# Side-chain changes in a nanobody against a helix-hairpin-helix domain

A surface built around glycine and proline offers a binder few side chains to grip, and any backbone polar group buried there must give up its water. This was the problem posed by the target, a helix-hairpin-helix domain-containing protein from Rhodospirillales. All structures and binding effects described here were computed, not measured.

Target sequence: MAEQPRDQIQGSSIRHQVGNKPVNLNKAGREELMSVRGIGPGRADEIIAHRNQHGPFGSVSDLQQLNLVDPGEMAELRDRLTV

Starting nanobody: EVQLVESGGGLVQAGDSLRLSCTASGRTSGIAIAAWFRQAPGKEREFVSVINFRKGTIDYADSVRGRFSISADSAKNTVYLQMNSLKPEDTAVYYCAVRVLTLDSSGNPRVSKAHWGQGTQVTVSS

Co-folded model of the target and the binder:
């Protein structure tokens, strides 16, 4: 699976939790979507409305193509979301 | 180019089971993602279940988890929704939505836009 860098200094480093799953755009409810930093209540509602009206997302990049997130935000969100 | 046909709906009693089918026809290299949605009278369409064939993952709405099961027969381009322990609140028109694998103009694999079926009615009486 993807390699995790072991670059941490005790007490001063940010650590990634092992085993955290990306949030699935095609399943997640409002609260689960909002657990992702950068997704507030309005954006979560838009994501849910889009999939209910237009079918499942094909990739995480669909969010940018549909103007649901800005290009700058996409880089930070990409690893926290899946389809 | 791609058409989806749902079948398997009907009128049943609470506690019964039904199996819905969704068959893709037309030119395709296979199903990439398939999902079931449902729409009850007077309500918005809502997610039921999704299968992502490229990642090998399955998920469900919390309201149906443990009772419904999504599966597929890739040789028949068909996706199924097995619905067990049906409740009156499961009454709805059920829709499948599918993205297929296709090739772009450069010959590279792509996931298509979502295609929708026409819907199949499920009615669960108490």
């Amino acid at each position: 699976m993807a390699e995790q860098p072991r670059d941490q200094i005790q007490g001063s480093s940010i650590r990634h939790q092992v085993g955290n799953k990306p949030v699935n755009l095609n399943k997640a409810g409002r609260e689960e979507l909002m657990s992702v930093r950068g997704i507030g209540p309005g954006r979560a509602d838009e994501i849910i409305a889009h999939r209910n009206q237009h079918g499942p997302f094909g990739s995480v990049s669909d969010l940018q193509q549909l103007n649901l997130v800005d290009p700058g935000e996409m880089a930070e969100l990409r690893d926290r979301l899946t389809v | 180019e791609v058409q989806l046909v749902e079948s398997g709906g009907g009128l049943v009693q609470a506690g019964d089971s039904l199996r819905l089918s969704c068959t893709a026809s037309g030119r395709t290299s296979g199903i990439a993602i398939a999902a079931w949605f449902r729409q009850a009278p007077g309500k918005e369409r809502e997610f039921v279940s999704v299968i992502n064939f490229r990642k090998g993952t399955i998920d469900y709405a919390d309201s149906v988890r443990g009772r419904f099961s999504i599966s597929a027969d890739s040789a028949k381009n068909t996706v199924y929704l097995q619905m067990n322990s049906l409740k009156p609140e499961d009454t709805a028109v059920y829709y499948c939505a599918v993205r297929v694998l296709t090739l772009d103009s450069s010959g590279n694999p792509r996931v298509s836009k979502a295609h929708w079926g026409q819907g199949t009615q499920v009615t669960v009486s108490s």

The site centred on the target's Gly55–Pro56–Phe57–Gly58 loop, flanked by the opposite charges of its Lys27 and Asp62. Numbering runs sequentially along each chain rather than following an antibody scheme, and residues belong to the nanobody unless assigned to the target. Each design was built on, and compared with, the best so far: the incumbent.

## Design 1: p.Val50Gln + p.Arg99Ile + p.Ala114Thr

Val50 (CDR2) lay against target Asn26. In CDR3, Arg99 bound the target's central loop and formed a salt bridge with its Asp62, while Ala114 grazed target residues 54–56. The predicted interface was better than the starting one, and this design became the incumbent.

Gln50 hydrogen-bonded to target Asn26 and Thr114 to the backbone of target His54, while Ile99 rested on target Pro56 and Gly58. The new polar pairings may have offset the lost salt bridge.

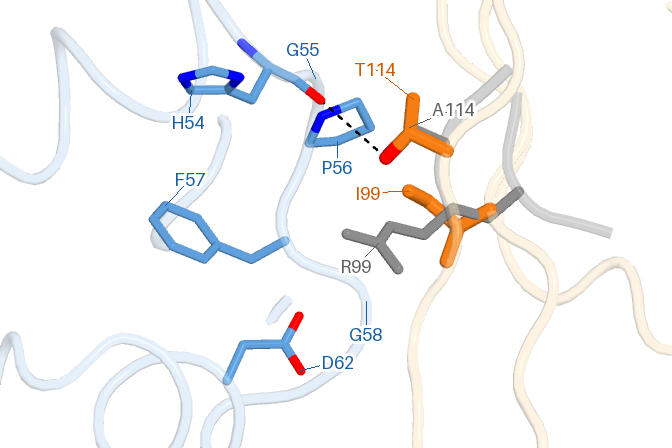
Changes p.Arg99Ile + p.Ala114Thr beside target His54, Pro56 and Asp62, with old side chains gray, new ones orange and target residues blue. Throughout, dashed lines are the polar contacts of just the one model drawn; the discussion ignores those that don't recur across predictions.

## Design 2: p.Ile33Val + p.Ser112Pro

Ile33 (CDR1) touched target Val83, and Ser112 (CDR3) hydrogen-bonded to target Asp62. Predicted binding after these changes was far weaker. Val33 contacted target Pro56 and Gly58 instead of Val83, and Pro112 met target Asp62 and Leu66 without a hydrogen bond. Shorter reach or a constrained CDR3 could have been responsible.

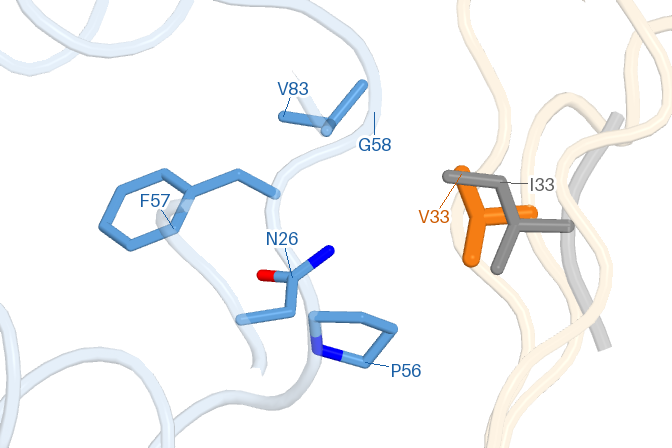
Change p.Ile33Val near target Pro56, Gly58 and Val83.

## Design 3: p.Asp59Trp + p.Arg110Ser + p.Thr114Ile

Asp59 (CDR2) hydrogen-bonded to target Asn24 and adjoined target Lys27. Arg110 (CDR3) brushed target Gln65, and Thr114 bound the target's His54 backbone. The variant's computed affinity appeared far lower than the incumbent's, and no reliable complex emerged. Losing both an acid near lysine and a hydrogen-bonding hydroxyl plausibly contributed.

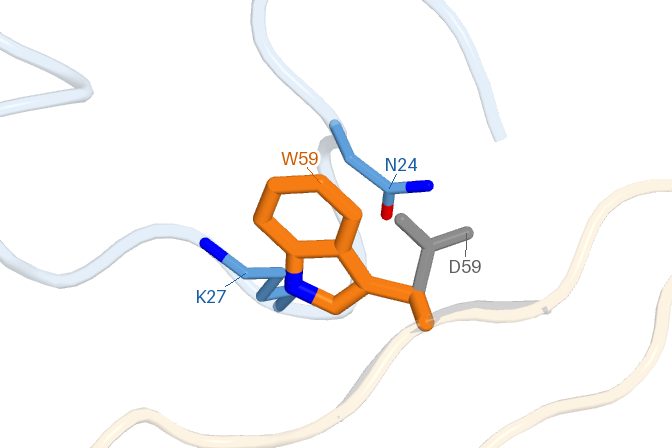
Change p.Asp59Trp near target Asn24 and Lys27, overlaid on the incumbent's pose.

## Design 4: p.Asn52Asp + p.Ile99Val + p.Ser112Ala

Asn52 (CDR2) hydrogen-bonded to the target's Val83 backbone, Ile99 covered target Pro56 and Gly58, and Ser112 bound target Asp62. Introducing these changes was predicted to lower binding sharply. Both hydrogen bonds disappeared, and Val99 reached only target Pro56. Aspartate and alanine lack side-chain donors, which probably explained the missing bonds.

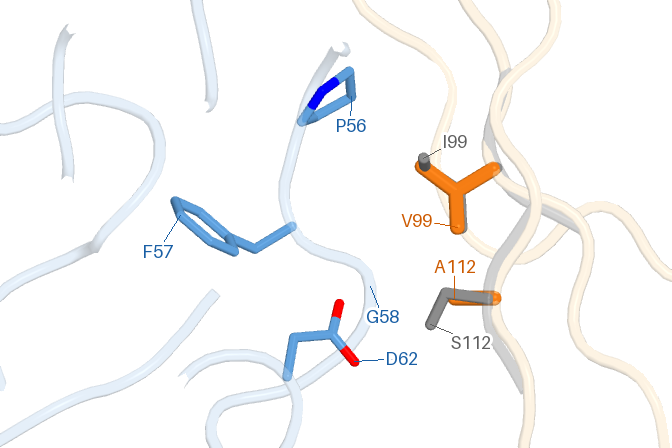
Changes p.Ile99Val + p.Ser112Ala near target Pro56, Gly58 and Asp62, with the old binder overlaid on the new pose.

## Design 5: p.Asp59Glu + p.Ile99Tyr

Asp59 engaged target Asn24 and Lys27, while Ile99 made only nonpolar contact with the central loop. Under these changes, modelled binding was better, and the design became the incumbent.

Glu59 kept both neighbours but not the hydrogen bond. Tyr99 spread across target Pro56, Phe57 and Gly58 and hydrogen-bonded to target Asp62, which Ser112 released. A flat ring tipped with a donor seemed well suited to a shallow loop beside an acid, although the changes were not separated.

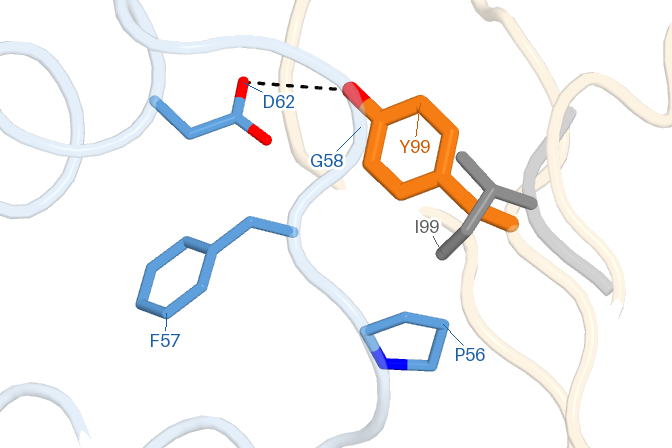
Change p.Ile99Tyr beside target Pro56, Phe57, Gly58 and Asp62.

## Design 6: p.Ile33Phe + p.Tyr99His

Ile33 touched target Pro56 and Val83, and Tyr99 spanned the loop to target Asp62. The predicted interface was worse than the incumbent's. Phe33 kept both contacts. His99 bonded to the target's Pro56 backbone but fell short of its Asp62, and Thr114 and framework Trp116 lost their hydrogen bonds to the target backbone. These losses probably outweighed the gain.

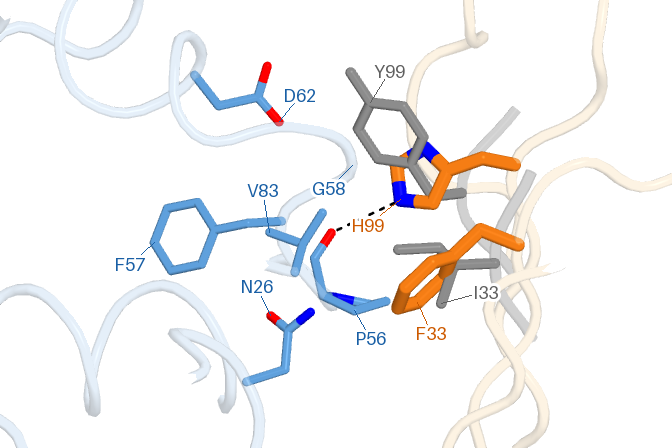
Changes p.Ile33Phe + p.Tyr99His near target Pro56, Asp62 and Val83.

## Design 7: p.Tyr99Glu + p.Arg110Trp + p.Val111His

Tyr99 bonded to target Asp62, and Arg110 skimmed target Gln65. Val111 (CDR3) touched that same aspartate and bonded to the glutamine through its backbone. Computed binding afterwards was much weaker, with no dependable pose. Repulsion between Glu99 and target Asp62 was one likely cause.

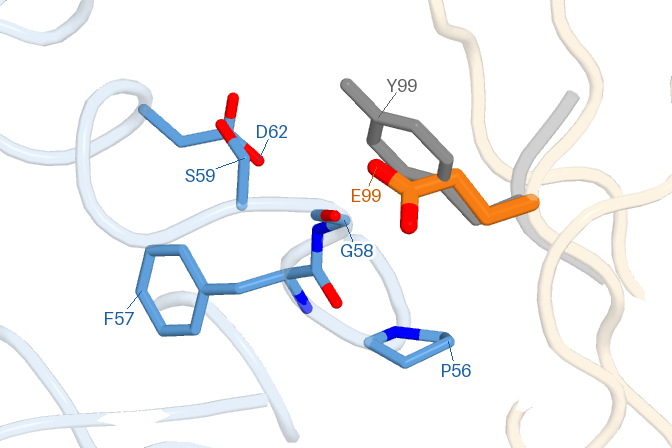
Change p.Tyr99Glu near target Pro56 and Asp62, overlaid on the incumbent's pose.

## Design 8: p.Gln50Leu + p.Tyr99Gln + p.Arg110Tyr

Gln50 bonded to target Asn26, Tyr99 covered the central loop, and Arg110 lay at the margin by target Gln65. Predicted affinity seemed far below the incumbent's, and the binder could not be placed with confidence. Leucine cannot hydrogen-bond through its side chain and glutamine lacks tyrosine's broad face, so either loss could have mattered.

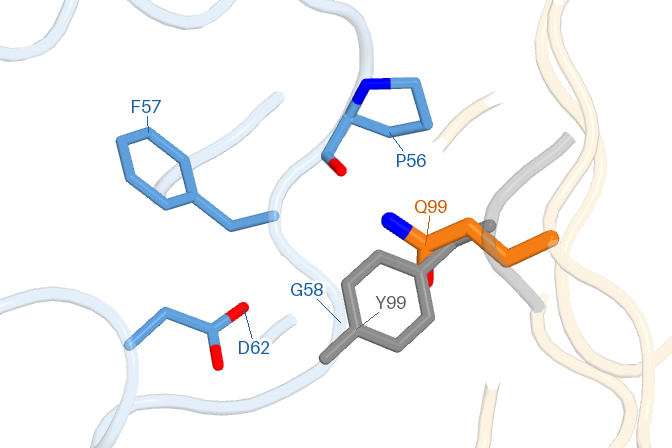
Change p.Tyr99Gln near target Pro56, Gly58 and Asp62, overlaid on the incumbent's pose.

## Design 9: p.Glu59Asp + p.Tyr99Arg + p.Val111Pro

Glu59 adjoined target Asn24 and Lys27, Tyr99 and Val111 both contacted target Asp62, and Val111 also bound target Gln65. Introducing these changes left predicted binding about the same, so the incumbent stayed.

Asp59 regained its bond to target Asn24, and Arg99 bound the target's Pro56 backbone and Asp62. However, Pro111 only grazed target Gln65, and the framework's own Asp62 lost its salt bridge to target Lys27. Gains and losses apparently cancelled.

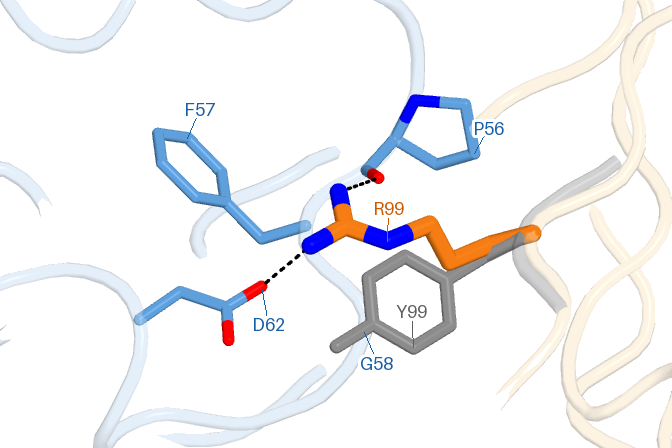
Change p.Tyr99Arg beside target Pro56, Gly58 and Asp62.

## Design 10: p.Ala35Pro + p.Glu59Asn

Ala35 (CDR1) rested on target Pro56, and Glu59 on target Asn24 and Lys27. Under these changes, modelled binding was far worse, and no convincing complex formed. Proline may have distorted the strand around position 35, while asparagine removed the charge facing the lysine.

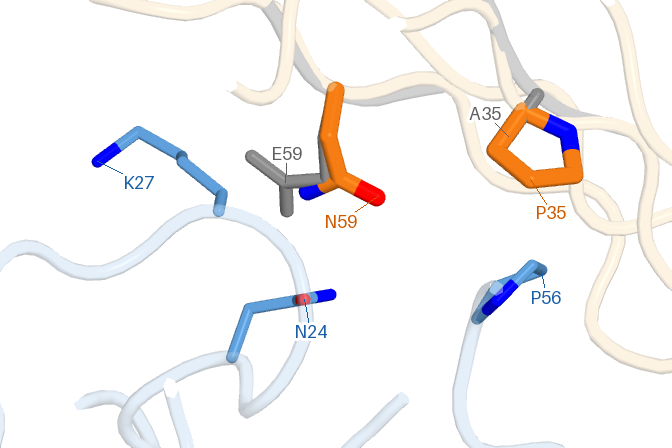
Changes p.Ala35Pro + p.Glu59Asn near target Asn24, Lys27 and Pro56, overlaid on the incumbent's pose.

## Design 11: p.Ile33Val + p.Glu59Gln

Ile33 bridged target Pro56 and Val83, and Glu59 lay beside target Lys27. The predicted interface was much poorer than the incumbent's, and its geometry was uncertain. Both changes were conservative in shape, suggesting that one methyl group, one charge or both mattered considerably.

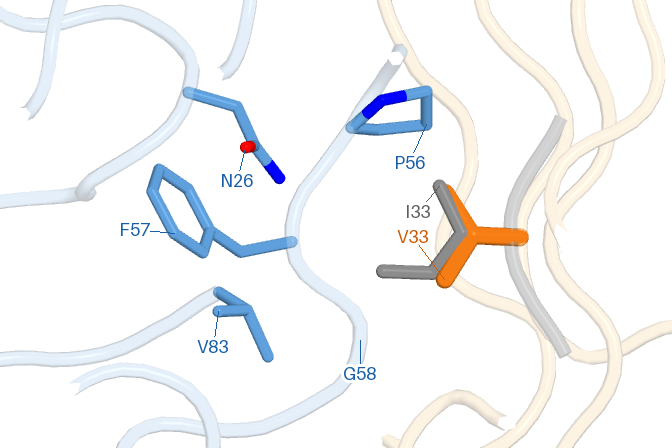
Change p.Ile33Val near target Pro56 and Val83, overlaid on the incumbent's pose.

## Design 12: p.Lys55Phe + p.Glu59Lys + p.Val111Asn

Lys55 (CDR2) hydrogen-bonded to target Thr82, Glu59 faced target Lys27, and Val111 contacted target Asp62 and Gln65. Predicted binding afterwards was far weaker, without a trustworthy pose. Phe55 could not keep the bond, and Lys59 presumably added positive charge where framework Arg65 already approached the target's lysine.

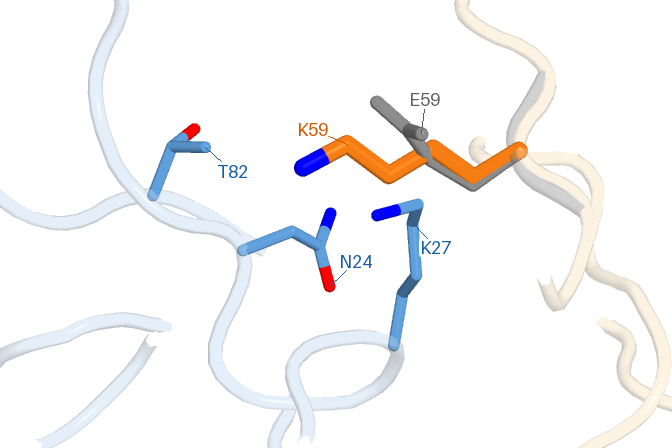
Change p.Glu59Lys near target Asn24 and Lys27, overlaid on the incumbent's pose.

## Design 13: p.Ile33Arg + p.Gln50Pro + p.Val111Ile

Ile33 touched target Pro56 and Val83, Gln50 bound target Asn26, and Val111 adjoined target Asp62. Computed affinity appeared much lower than the incumbent's, and no firm placement was found. A charge between nonpolar residues and a proline within a strand were both plausible liabilities.

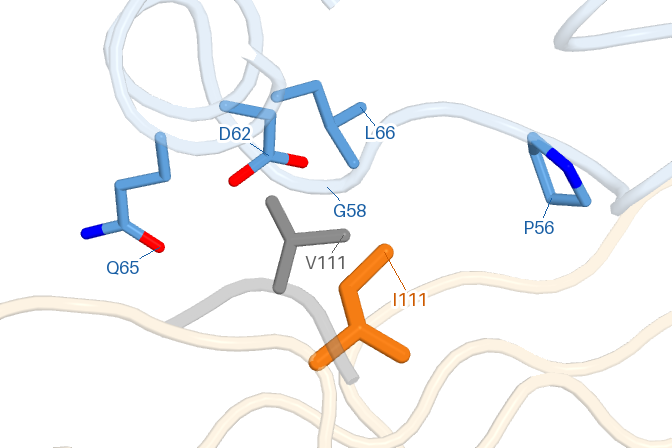
Change p.Val111Ile near target Asp62 and Gln65, overlaid on the incumbent's pose.

## Design 14: p.Tyr99Arg + p.Val111Phe

Tyr99 covered the loop and bonded to target Asp62, while Val111 contacted target Asp62 and Gln65. Introducing these changes was predicted to raise binding, and the design became the incumbent.

Arg99 hydrogen-bonded to the target's Pro56 backbone and formed a salt bridge with its Asp62. Phe111 settled on target Gly58, where the absence of a side chain lets a ring approach closely. Arg99 had brought no net gain in design 9, so its benefit, if any, probably depended on Phe111, Glu59 or both.

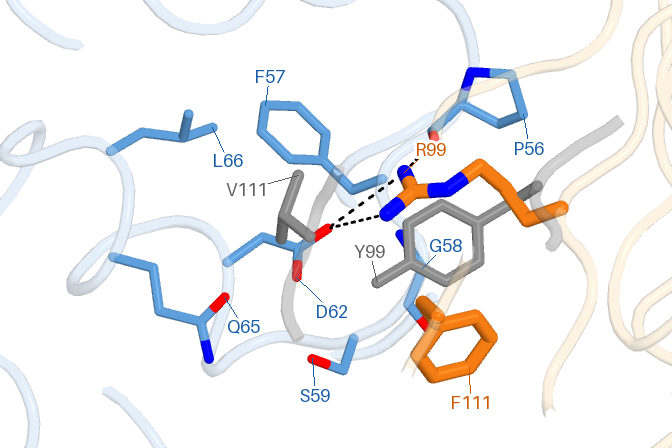
Changes p.Tyr99Arg + p.Val111Phe beside target Pro56, Gly58 and Asp62.

## Design 15: p.Asn52Lys + p.Phe111Ile

Asn52 bonded to the target's Val83 backbone, and Phe111 lay on target Gly58. Under these changes, predicted binding was far worse. Lys52 and Ile111 preserved those contacts, but Ile33 lost touch with target Gly58 and Val83. The lysine may have crowded it, although the contacts hardly explained so large a drop.

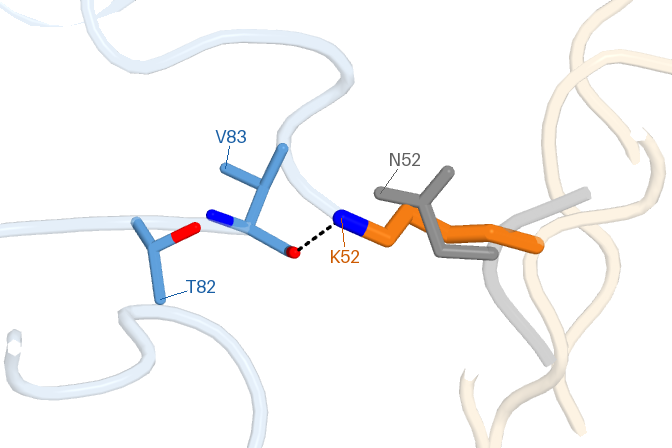
Change p.Asn52Lys beside target Thr82 and Val83.

## Design 16: p.Gln50Asn + p.Asn52Arg

Gln50 and Asn52 hydrogen-bonded to target Asn26 and the target's Val83 backbone, respectively. The modelled interface was far worse than the incumbent's, with no well-defined pose. Both replacements could still donate hydrogen bonds, so altered reach, shorter at 50 and longer at 52, was a possible cause.

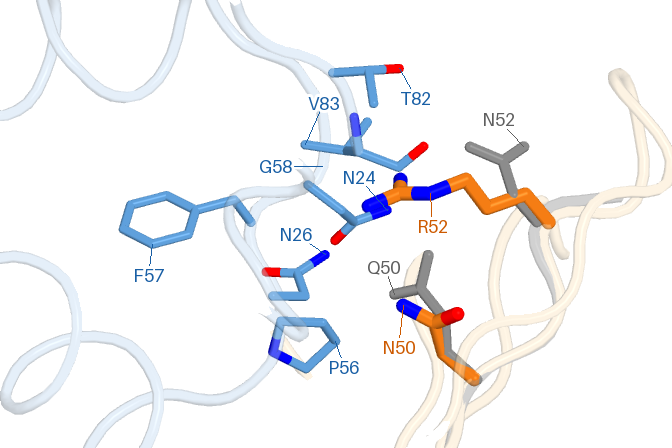
Changes p.Gln50Asn + p.Asn52Arg near target Asn26 and Val83, overlaid on the incumbent's pose.

## Design 17: p.Ile33Leu + p.Thr114Val

Ile33 contacted target Pro56, Gly58 and Val83, and Thr114 bonded to the target's His54 backbone. Predicted binding after these changes was weaker. Leu33 kept only target Pro56, while Val114 touched target Gly55 and Pro56 but formed no hydrogen bond. Size was nearly conserved, which pointed to branching at 33 or the hydroxyl at 114.

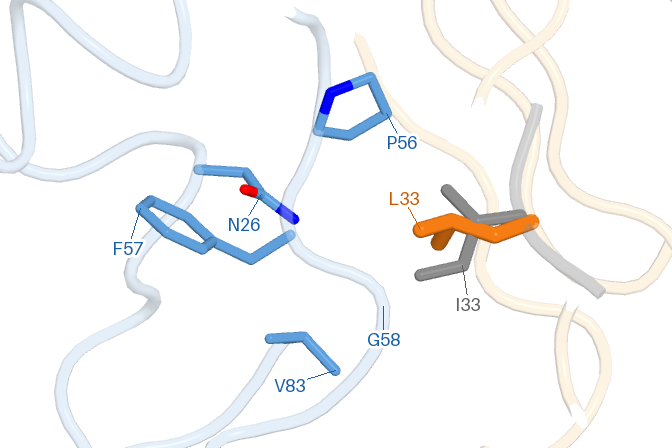
Change p.Ile33Leu near target Pro56, Gly58 and Val83.

## Design 18: p.Ile33Met + p.Thr114Leu

Ile33 sat among target Pro56, Gly58 and Val83, and Thr114 against target His54 and Gly55. Computed affinity seemed far below the incumbent's, and the docking was unreliable. Flexible methionine may have fitted less snugly, while leucine added bulk and removed the hydroxyl.

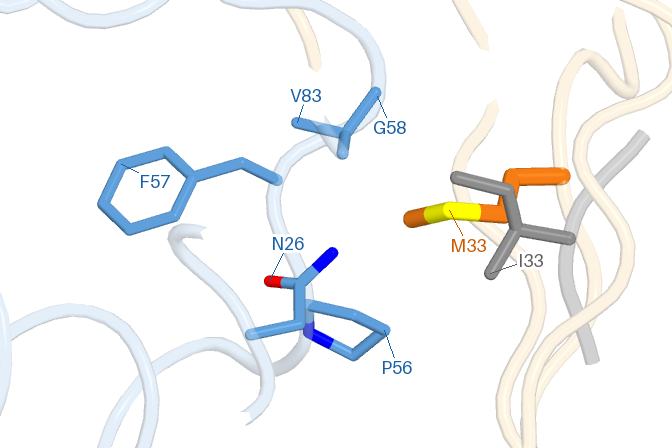
Change p.Ile33Met near target Pro56, Gly58 and Val83, overlaid on the incumbent's pose.

## Design 19: p.Asn52Met + p.Arg99Met

Asn52 bound the target's Val83 backbone, and Arg99 its Pro56 backbone and Asp62. Introducing these changes was predicted to lower binding greatly, leaving no credible pose. Methionine could replace neither set of polar bonds. Because nonpolar Ile99 had been tolerated earlier, the loss could not be assigned to position 99 alone.

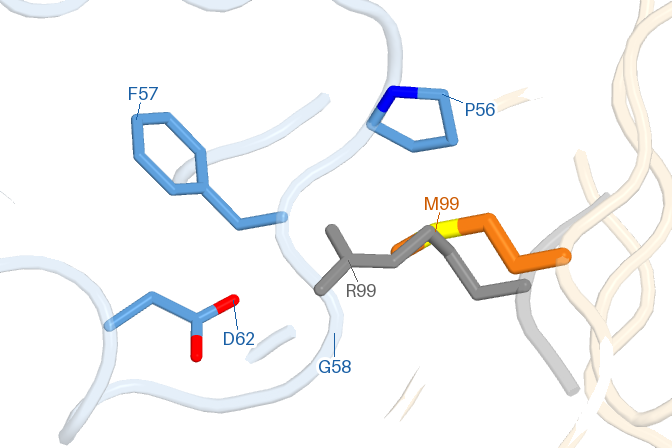
Change p.Arg99Met near target Pro56 and Asp62, overlaid on the incumbent's pose.

## The final nanobody

Design 14 was the best overall, with a confidently modelled interface and far better predicted binding than the starting nanobody. It carried p.Val50Gln + p.Asp59Glu + p.Val111Phe + p.Ala114Thr, and position 99 had returned to arginine.

Final sequence: EVQLVESGGGLVQAGDSLRLSCTASGRTSGIAIAAWFRQAPGKEREFVSQINFRKGTIEYADSVRGRFSISADSAKNTVYLQMNSLKPEDTAVYYCAVRVLTLDSSGNPRFSKTHWGQGTQVTVSS

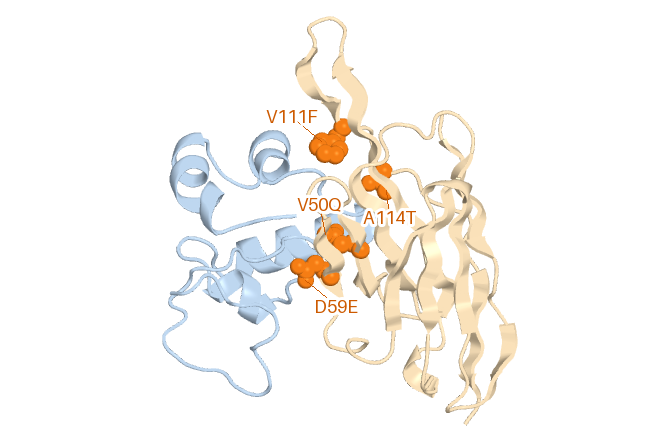
The final complex, with the target pale blue, the binder pale orange and side chains differing from the start as orange spheres.

## What the target required

The predictions favored close cover of the target's glycine-rich loop, by Ile33 and Phe111 together with framework Phe37 and Trp116. Position 99 did best with a long side chain that both lay on the loop and reached target Asp62, as arginine and tyrosine did.

Around this centre, they favored small or medium polar partners: Gln50 for target Asn26, Asn52 for the target's Val83 backbone and Thr114 for its His54 backbone. Target Lys27 was best met by an acid at position 59, alongside framework Phe47 and the nanobody's Asp62.

They disfavored replacing Ile33 or Asn52, removing the acid at 59 or the hydroxyl at 114, placing like charges opposite target Lys27 or Asp62, and introducing proline at 35, 50 or 112. Because every design combined changes, these preferences remained inferences rather than isolated effects.